A binder for this site on Chloroflexota small ribosomal subunit protein bS6 faces a problem of mixed chemistry. The target's strands expose hydrophobic side chains among glutamates and arginines, and an acidic tail lies alongside. An antibody Fv must cover the nonpolar surface while accommodating charges of both signs.

Target: MLIQPAPRIRPYELMVVLDPDLSPEQLDQTIERIKGVITSNGGQIQEVIPWGRRRFCYPIRKKMEGHYVLMRAEMPAPATASLERTLRITEEVLRHLLVRLDED

Starting Fv: VH: QVQLVQSGAEVKKPGASVKVSCKAFGYNFEKRRMHWVRQAPGQGLEWVGWIIPEIDLTNYAQKFQGRVTMTRDTSISTAYMELSRLRSDDTAVYYCARSRGGDPEREIWGQGTMVTVSS VL: DIQMTQSPSSVSASVGDRVTIACRASESVSKNLNWYQQRPGKAPQLLIYAASSLRSGVPSRFSGSGSGTDFTLTINSLQPEDFATYYCQQYRSPTFTFGGGTKLEIK

Predicted structure:
């Protein structure tokens, strides 16, 4: 087995929109699970900013609002694929937006 | 090159509306949150609100609820701020800004748009 | 909205002086606090983010400290280019707010 160079670490911003019907405890657990996906794949959390409940302009999965959480993290590119997959199958996550910050 | 170019100065009467534009160049306009900040002559900075263009999500300062509308046209990478029922104390320079997010070196401000409200 | 209170509203100082500017939030903003510098006729420029982290290219004579509700910006050994207005700004809430500003004038 060859030792490969470590992937480059890059800065990201992740916004997740979570189910408005989550209890505060469920909300915290979901946030910690998402953080865990990032860290278990070689990433590091820089900031977590819980922006609270926000209304949508249009319904998302028949909900008119959601819990918005902004996360800033540094992670290797392979971690983003794992994160994207996990977010897509997590029922508590209504929507996510992942932006690589060092792109113009 | 990344830059934000705003529309020109406006003179309005009380009770009118104004719509300021902010055209983005050199980055993925849809992905980045856009802020609007104003500054009355000789006064401090005042945050008006932000928009996330990709999902048309807006958030406004409480002071402007009901009077401000932020929109965008993603086909021309342009954000708009409309302020209605203008009063003389709305006289200010209005800035758009792509604020830092997680990368402070990439914070970009527009040149500002002077809006004058006078009778 | 979270209220941000800056003090003093203005300060007169000489080149070489040490100046401290205070910012207080009406509720905890953790470390989600920026400091901006604005020179006359210019757009504001970010100096410090996350309460204490200097933006690249900002001289080391600038420092920020604090967490929760009480924050300070310190400028050691003032230079002529430091005479400007300084603003704190919180981003803990999605409804951002600025402090009222502190104008730093040459004595």
């Amino acid at each position: 087995m060859l030792i490969q160079p470590a992937p480059r670490i890059r800065p990201y911003e992740l916004m997740v929109v979570l189910d408005p019907d989550l209890s505060p405890e469920q909300l915290d657990q979901t946030i910690e699970r998402i953080k865990g996906v990032i860290t278990s794949n070689g990433g590091q959390i820089q900031e977590v900013i819980p922006w609270g409940r926000r209304r949508f302009c249009y319904p998302i999965r028949k909900k008119m609002e959601g819990h918005y959480v902004l996360m800033r993290a540094e992670m290797p590119a392979p971690a983003t694929a794992s994160l994207e997959r996990t977010l897509r199958i997590t029922e508590e996550v209504l929507r996510h937006l992942l932006v690589r910050l060092d792109e113009d | 090159q990344v830059q934000l170019v705003q529309s020109g100065a406006e003179v309005k009467k009380p009770g009118a509306s104004v719509k300021v534009s902010c055209k983005a160049f050199g980055y993925n306009f849809e992905k980045r949150r856009m802020h609007w900040v104003r500054q009355a002559p000789g006064q401090g900075l005042e945050w008006v609100g932000w928009i996330i263009p990709e999902i048309d999500l807006t958030n406004y300062a409480q002071k402007f609820q009901g009077r401000v509308t932020m929109t965008r046209d993603t086909s021309i990478s342009t954000a708009y701020m409309e302020l209605s029922r203008l009063r003389s104390d709305d006289t200010a320079v209005y800035y758009c800004a792509r604020s830092r997010g997680g990368d402070p070196e990439r914070e970009i401000w527009g040149q500002g748009t002077m809006v004058t409200v006078s009778s | 909205d979270i209220q941000m209170t800056q003090s003093p509203s203005s300060v007169s100082a000489s080149v070489g002086d040490r100046v401290t500017i205070a910012c207080r939030a009406s509720e905890s903003v953790s470390k989600n606090l920026n400091w901006y510098q604005q020179r006359p006729g210019k757009a504001p420029q970010l100096l410090i983010y996350a309460a204490s982290s200097l933006r690249s290219g900002v001289p080391s004579r600038f420092s920020g400290s604090g967490s929760g509700t009480d924050f300070t910006l310190t400028i050691n050994s003032l230079q002529p280019e430091d005479f400007a207005t300084y603003y704190c700004q919180q981003y803990r809430s999605p409804t951002f707010t600025f402090g009222g500003g502190t104008k730093l004038e040459i004595k």

All structures and outcomes here reflect a computed view of the interface, not laboratory measurements. Residues are numbered sequentially along each chain. Each step modifies the baseline, the best design so far.

## Step 1: Heavy-chain 102 and 106

With heavy-chain Gly102Glu and Arg106Ile, the predicted grip on the target loosens sharply. In the baseline, Arg106 hydrogen-bonds to the backbone of target Leu101 and Asp102 and forms a salt bridge with Asp104, while Gly102 only grazes Leu101. The variant has no reliable pose. Isoleucine cannot supply those polar bonds, but either mutation could be responsible.

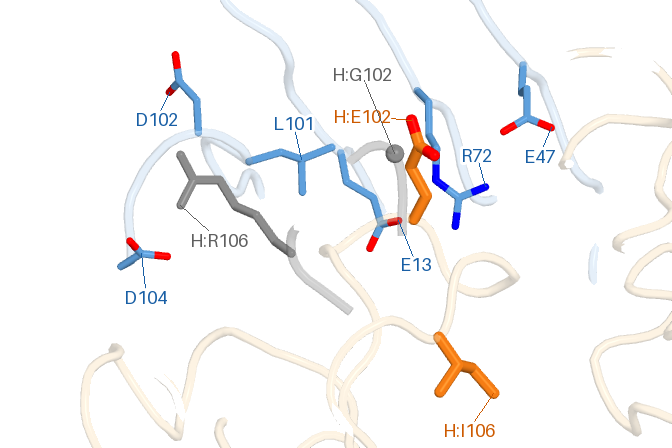
Heavy-chain Gly102Glu and Arg106Ile overlaid on the baseline pose near target Glu13, Leu101 and Asp104, with old side chains gray, new ones orange and target residues blue. In every panel, a dashed line is a polar contact in that particular model; only those that persist from model to model count as bonds in the text.

## Step 2: Heavy-chain 102

The heavy-chain Gly102Thr complex is predicted to hold about as tightly as the baseline. Threonine hydrogen-bonds to target Glu13 and Arg72, and heavy-chain Arg100 engages the acidic tail. However, heavy-chain Tyr27 and Trp50 lose their packing against target Asp104 and Trp51, respectively, which may offset the gains. Glycine stays.

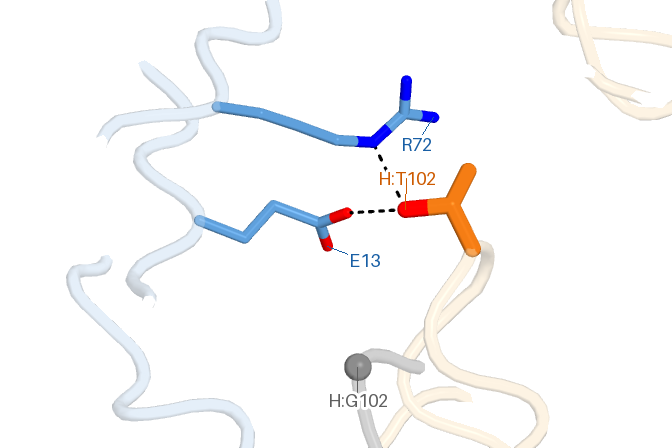
Heavy-chain Gly102Thr beside target Glu13 and Arg72.

## Step 3: Heavy-chain 106

The heavy-chain Arg106Leu variant's affinity is estimated to be lower than the baseline's. Leucine makes no lasting contact where arginine held the tail, and a new salt bridge from heavy-chain Arg32 to target Asp104 apparently fails to compensate. The tail's carboxylates and backbone carbonyls seem to favor a long, positive hydrogen-bond donor here.

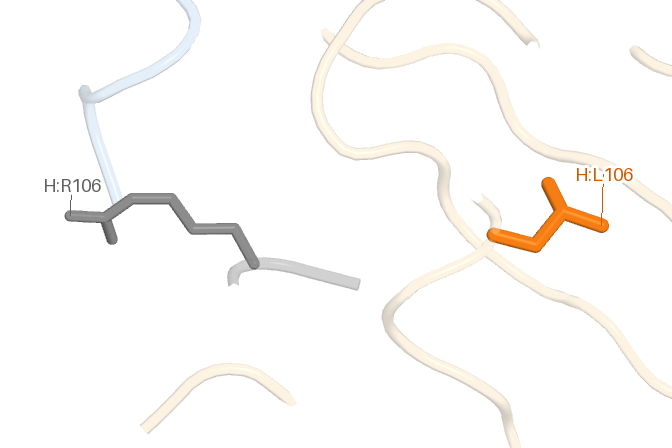
Heavy-chain Arg106Leu, with no target residue close enough to draw.

## Step 4: Heavy-chain 54 and 101, light-chain 92

Combining heavy-chain Glu54Trp and Gly101Lys with light-chain Arg92Val greatly loosens the modelled grip. Beforehand, Glu54 skims target Arg95 and Leu97, Gly101 skims Glu13 and Arg72, and Arg92 rests against Pro50. The variant cannot be placed with confidence, so the effects of added bulk, altered charge and lost packing remain entangled.

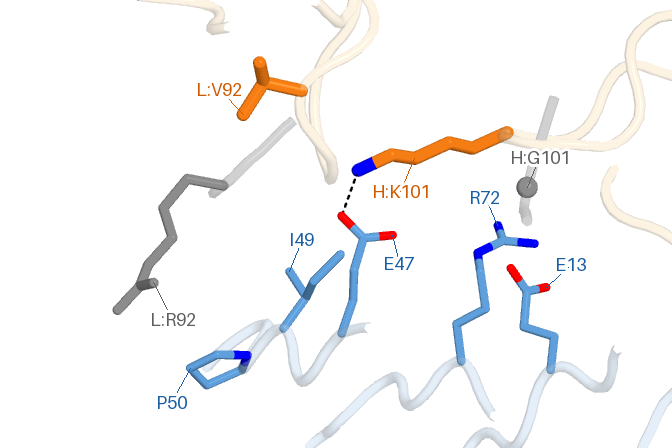
Heavy-chain Gly101Lys and light-chain Arg92Val with target Glu13, Pro50 and Arg72.

## Step 5: Heavy-chain 28 and 106, light-chain 96

The complex carrying heavy-chain Asn28Trp and Arg106Met and light-chain Phe96Leu is predicted to be far weaker than the baseline. Asn28 makes only marginal contact with target Asp104, but Arg106 holds the tail and Phe96 lies against target Trp51. Disturbing both patches could explain the loss, although no dependable pose is available to show it.

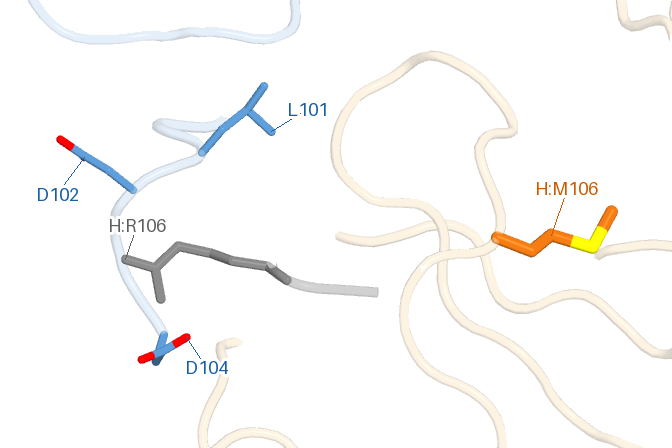
Heavy-chain Arg106Met overlaid on the baseline pose near target Leu101, Asp102 and Asp104.

## Step 6: Light-chain 32

Estimated affinity with light-chain Asn32His is close to the baseline's. Histidine preserves the hydrogen bond to target Glu47 and adds packing against Glu47 and Ile49. The extra contact brings no evident benefit, so asparagine stays.

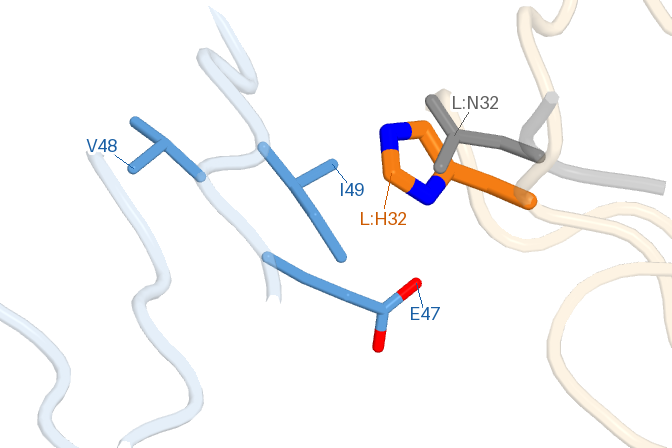
Light-chain Asn32His with target Glu47, Val48 and Ile49.

## Step 7: Light-chain 92

Light-chain Arg92Val alone loosens the predicted grip drastically. Arginine lies against target Pro50, whereas the valine variant has no trustworthy pose. A short, branched side chain may lack the necessary reach, and it removes a positive charge near target Glu47. This mutation could by itself account for the loss in step 4.

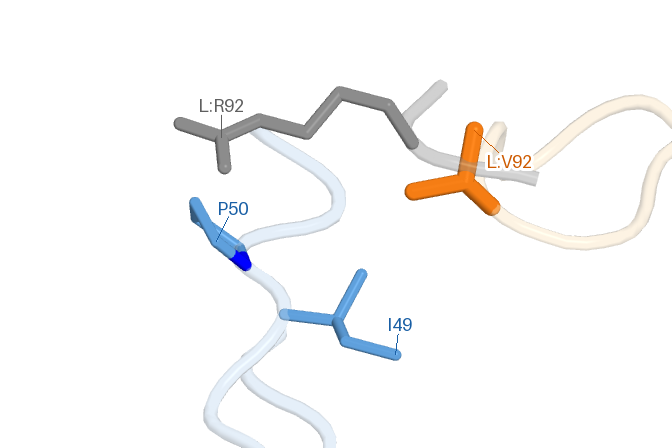
Light-chain Arg92Val with target Ile49 and Pro50.

## Step 8: Heavy-chain 26, 100 and 101

With heavy-chain Gly26His, Arg100Asp and Gly101Asp, the complex is expected to hold less tightly than the baseline. Arg100 sits near the like charge of target Arg72, but Asp100 meets another like charge in target Glu13. Charge reversal thus seems to trade one repulsion for another. Positions 26 and 101 remain at the fringe of contact, and no single mutation can be blamed.

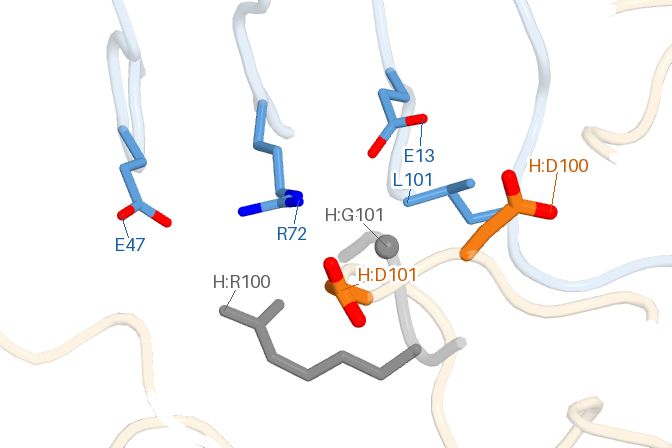
Heavy-chain Arg100Asp and Gly101Asp with target Glu13, Glu47 and Arg72.

## Step 9: Heavy-chain 57

The heavy-chain Leu57Ile variant has an estimated affinity near the baseline's. Both isomers lean against target Tyr68, suggesting that this contact tolerates either branching pattern. Leucine stays.

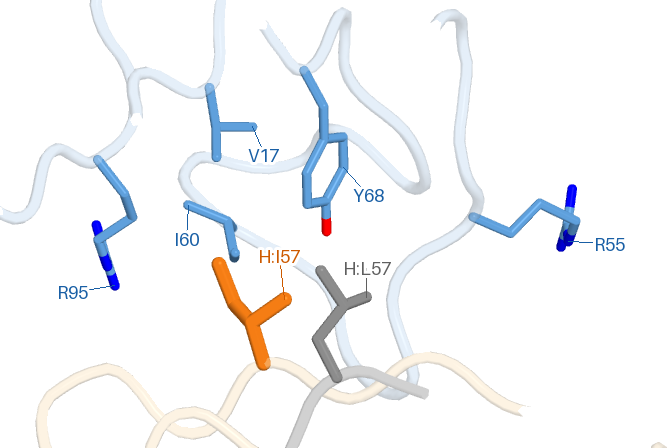
Heavy-chain Leu57Ile with target Val17, Ile60 and Tyr68.

## Step 10: Heavy-chain 56

With heavy-chain Asp56Asn, the computed grip neither tightens nor loosens appreciably. Aspartate brushes target Cys57, while the neutral amide settles against Tyr58. The charge appears dispensable, and the starting design remains the baseline.

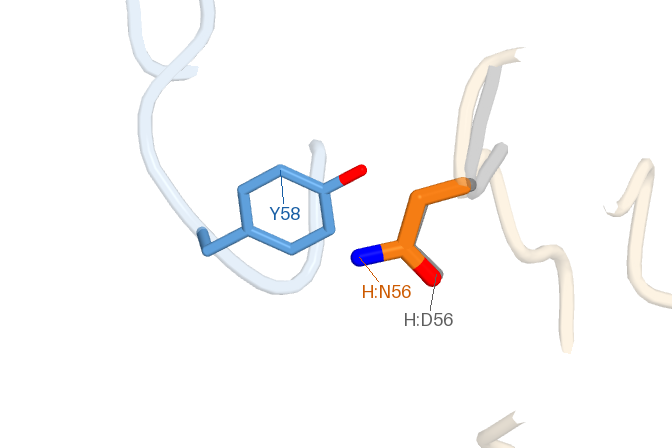
Heavy-chain Asp56Asn beside target Tyr58.

## Step 11: Heavy-chain 55

The heavy-chain Ile55Leu complex is predicted to hold more tightly than the baseline. Both side chains rest against target Arg95, so the direct contacts do not explain the gain. Moving the branch away from the backbone may ease the fit, and a close approach between heavy-chain Arg33 and target Arg72 disappears. Leu55 is carried forward.

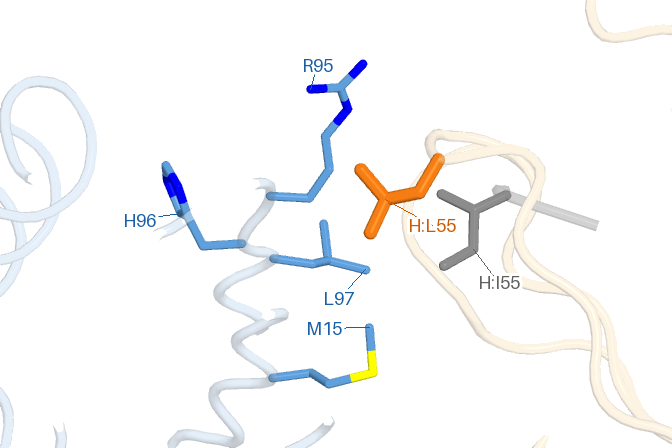
Heavy-chain Ile55Leu with target Met15, Arg95, His96 and Leu97.

## Step 12: Heavy-chain 102

Added to the Leu55 baseline, heavy-chain Gly102Thr leaves estimated affinity about the same. Glycine has no persistent contact here, and threonine merely grazes target Glu13 and Arg72, without the hydrogen bonds of step 2. The mutation is set aside.

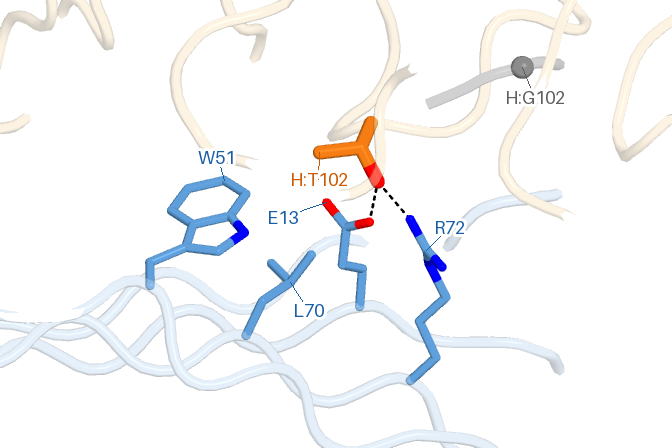
Heavy-chain Gly102Thr with target Glu13, Trp51, Leu70 and Arg72.

## Step 13: Heavy-chain 56

Heavy-chain Asp56Asn leaves this baseline's predicted grip essentially unchanged. Now aspartate lies against target Tyr58 and asparagine only skims Cys57 and Tyr58, roughly reversing step 10. This packing seems to matter little, and aspartate stays.

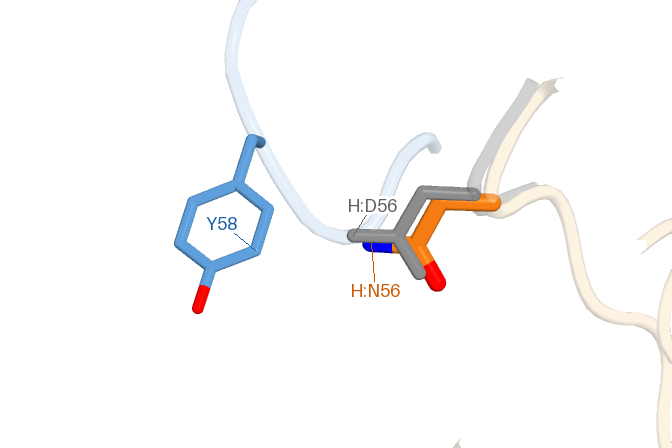
Heavy-chain Asp56Asn near target Tyr58.

## Step 14: Heavy-chain 30 and 102

The complex with heavy-chain Glu30Leu and Gly102Thr is modelled as tighter than the baseline. Position 30 has no stable contact before or after. Unlike glycine, Thr102 hydrogen-bonds to target Glu13 and Arg72 and nestles against Trp51 and Leu70, while its backbone also bonds to Glu13. Heavy-chain Arg33 meanwhile loses its salt bridge to Glu13.

Threonine's hydroxyl and methyl groups plausibly suit this partly polar patch. Yet Gly102Thr alone is neutral twice, and Glu30Leu is never tested alone, so the credit belongs to the pair. Both are carried forward.

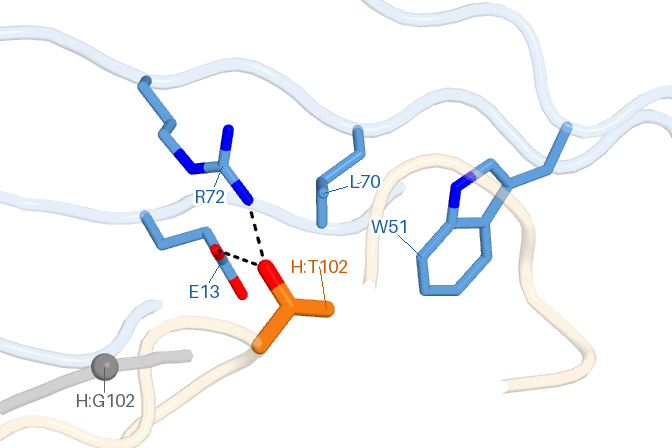
Heavy-chain Gly102Thr among target Glu13, Trp51, Leu70 and Arg72.

## Step 15: Heavy-chain 33

The heavy-chain Arg33Tyr variant's affinity is estimated to be higher than the baseline's. Without its salt bridge, arginine only brushes target Glu13, Met15 and Trp51, whereas tyrosine presses against Leu97. An aromatic ring probably suits this largely nonpolar surface better than an unpaired charge, even though heavy-chain Ile52 loses its packing with target Met15. Tyr33 joins the baseline.

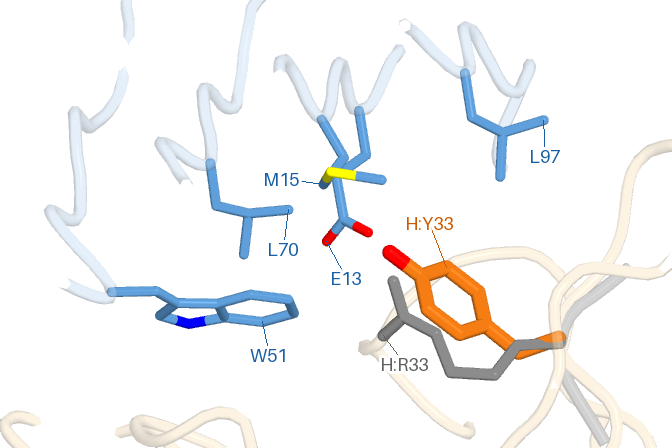
Heavy-chain Arg33Tyr with target Glu13, Met15, Trp51 and Leu97.

## Step 16: Heavy-chain 32 and 33, light-chain 95

With heavy-chain Arg32Ser and Tyr33Trp and light-chain Thr95Ser, the predicted grip tightens. Arg32's hydrogen bond to the backbone of target Asp104 is lost, as is Thr95's glancing contact with Arg54, and neither serine engages the target steadily. Trp33 covers target Met15 and Trp51, while heavy-chain Glu54 takes up contact with target Leu97 and heavy-chain Lys31 bonds to the backbone of target Leu98. The larger ring may fill the site better, but its effect is not isolated. All three mutations are kept.

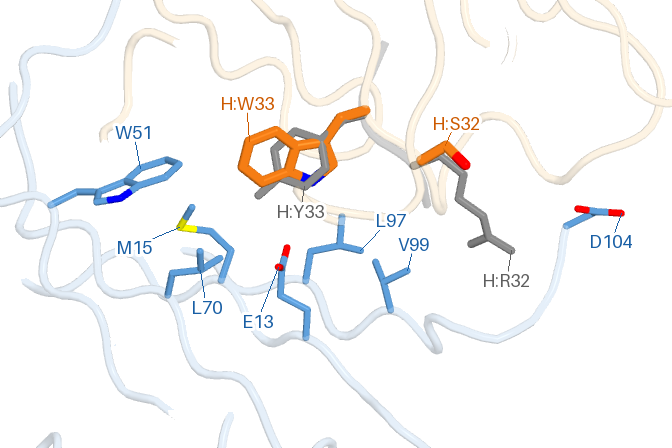
Heavy-chain Tyr33Trp and Arg32Ser with target Met15, Trp51, Leu97 and Asp104.

## The resulting design

The step 16 variant is the best overall, with a confidently modelled interface and predicted binding far stronger than at the start. It carries heavy-chain Glu30Leu, Arg32Ser, Arg33Trp, Ile55Leu and Gly102Thr, plus light-chain Thr95Ser.

Final Fv: VH: QVQLVQSGAEVKKPGASVKVSCKAFGYNFLKSWMHWVRQAPGQGLEWVGWIIPELDLTNYAQKFQGRVTMTRDTSISTAYMELSRLRSDDTAVYYCARSRGTDPEREIWGQGTMVTVSS VL: DIQMTQSPSSVSASVGDRVTIACRASESVSKNLNWYQQRPGKAPQLLIYAASSLRSGVPSRFSGSGSGTDFTLTINSLQPEDFATYYCQQYRSPSFTFGGGTKLEIK

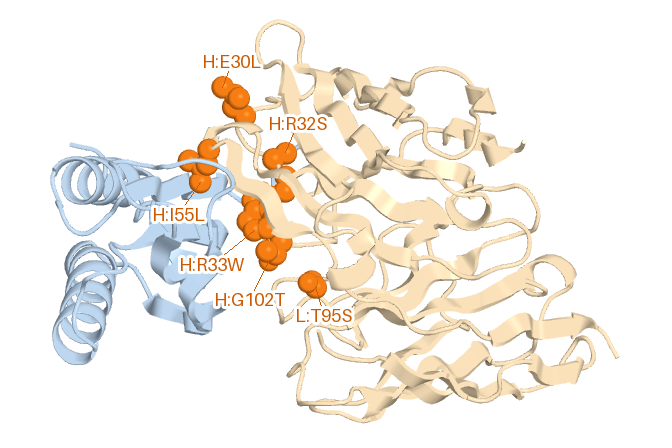
The final complex, with the target pale blue, the binder pale orange and side chains that differ from the start as orange spheres.

## What the target asks of a binder

The predictions favor arginine at heavy-chain 106, facing the acidic tail, and at light-chain 92, which in the final model pairs with target Glu47 and lies against Ile49. Heavy-chain Arg100 also holds the tail, through target Glu103.

Over the strands, they favor nonpolar cover: an aromatic residue at heavy-chain 33, and leucine over isoleucine at heavy-chain 55, beside target Arg95. Heavy-chain Trp50 and light-chain Pro94 and Phe96 surround target Trp51. Heavy-chain Thr102 bridges target Glu13 and Arg72, though a benefit appears only together with heavy-chain Leu30. Heavy-chain 56 and 57 and light-chain 32 tolerate the conservative changes tried.

The clearest thing to avoid is an aliphatic replacement for heavy-chain Arg106 or light-chain Arg92. New or reversed charges at heavy-chain 100 to 102 also look unfavorable, although that evidence comes only from combined mutations.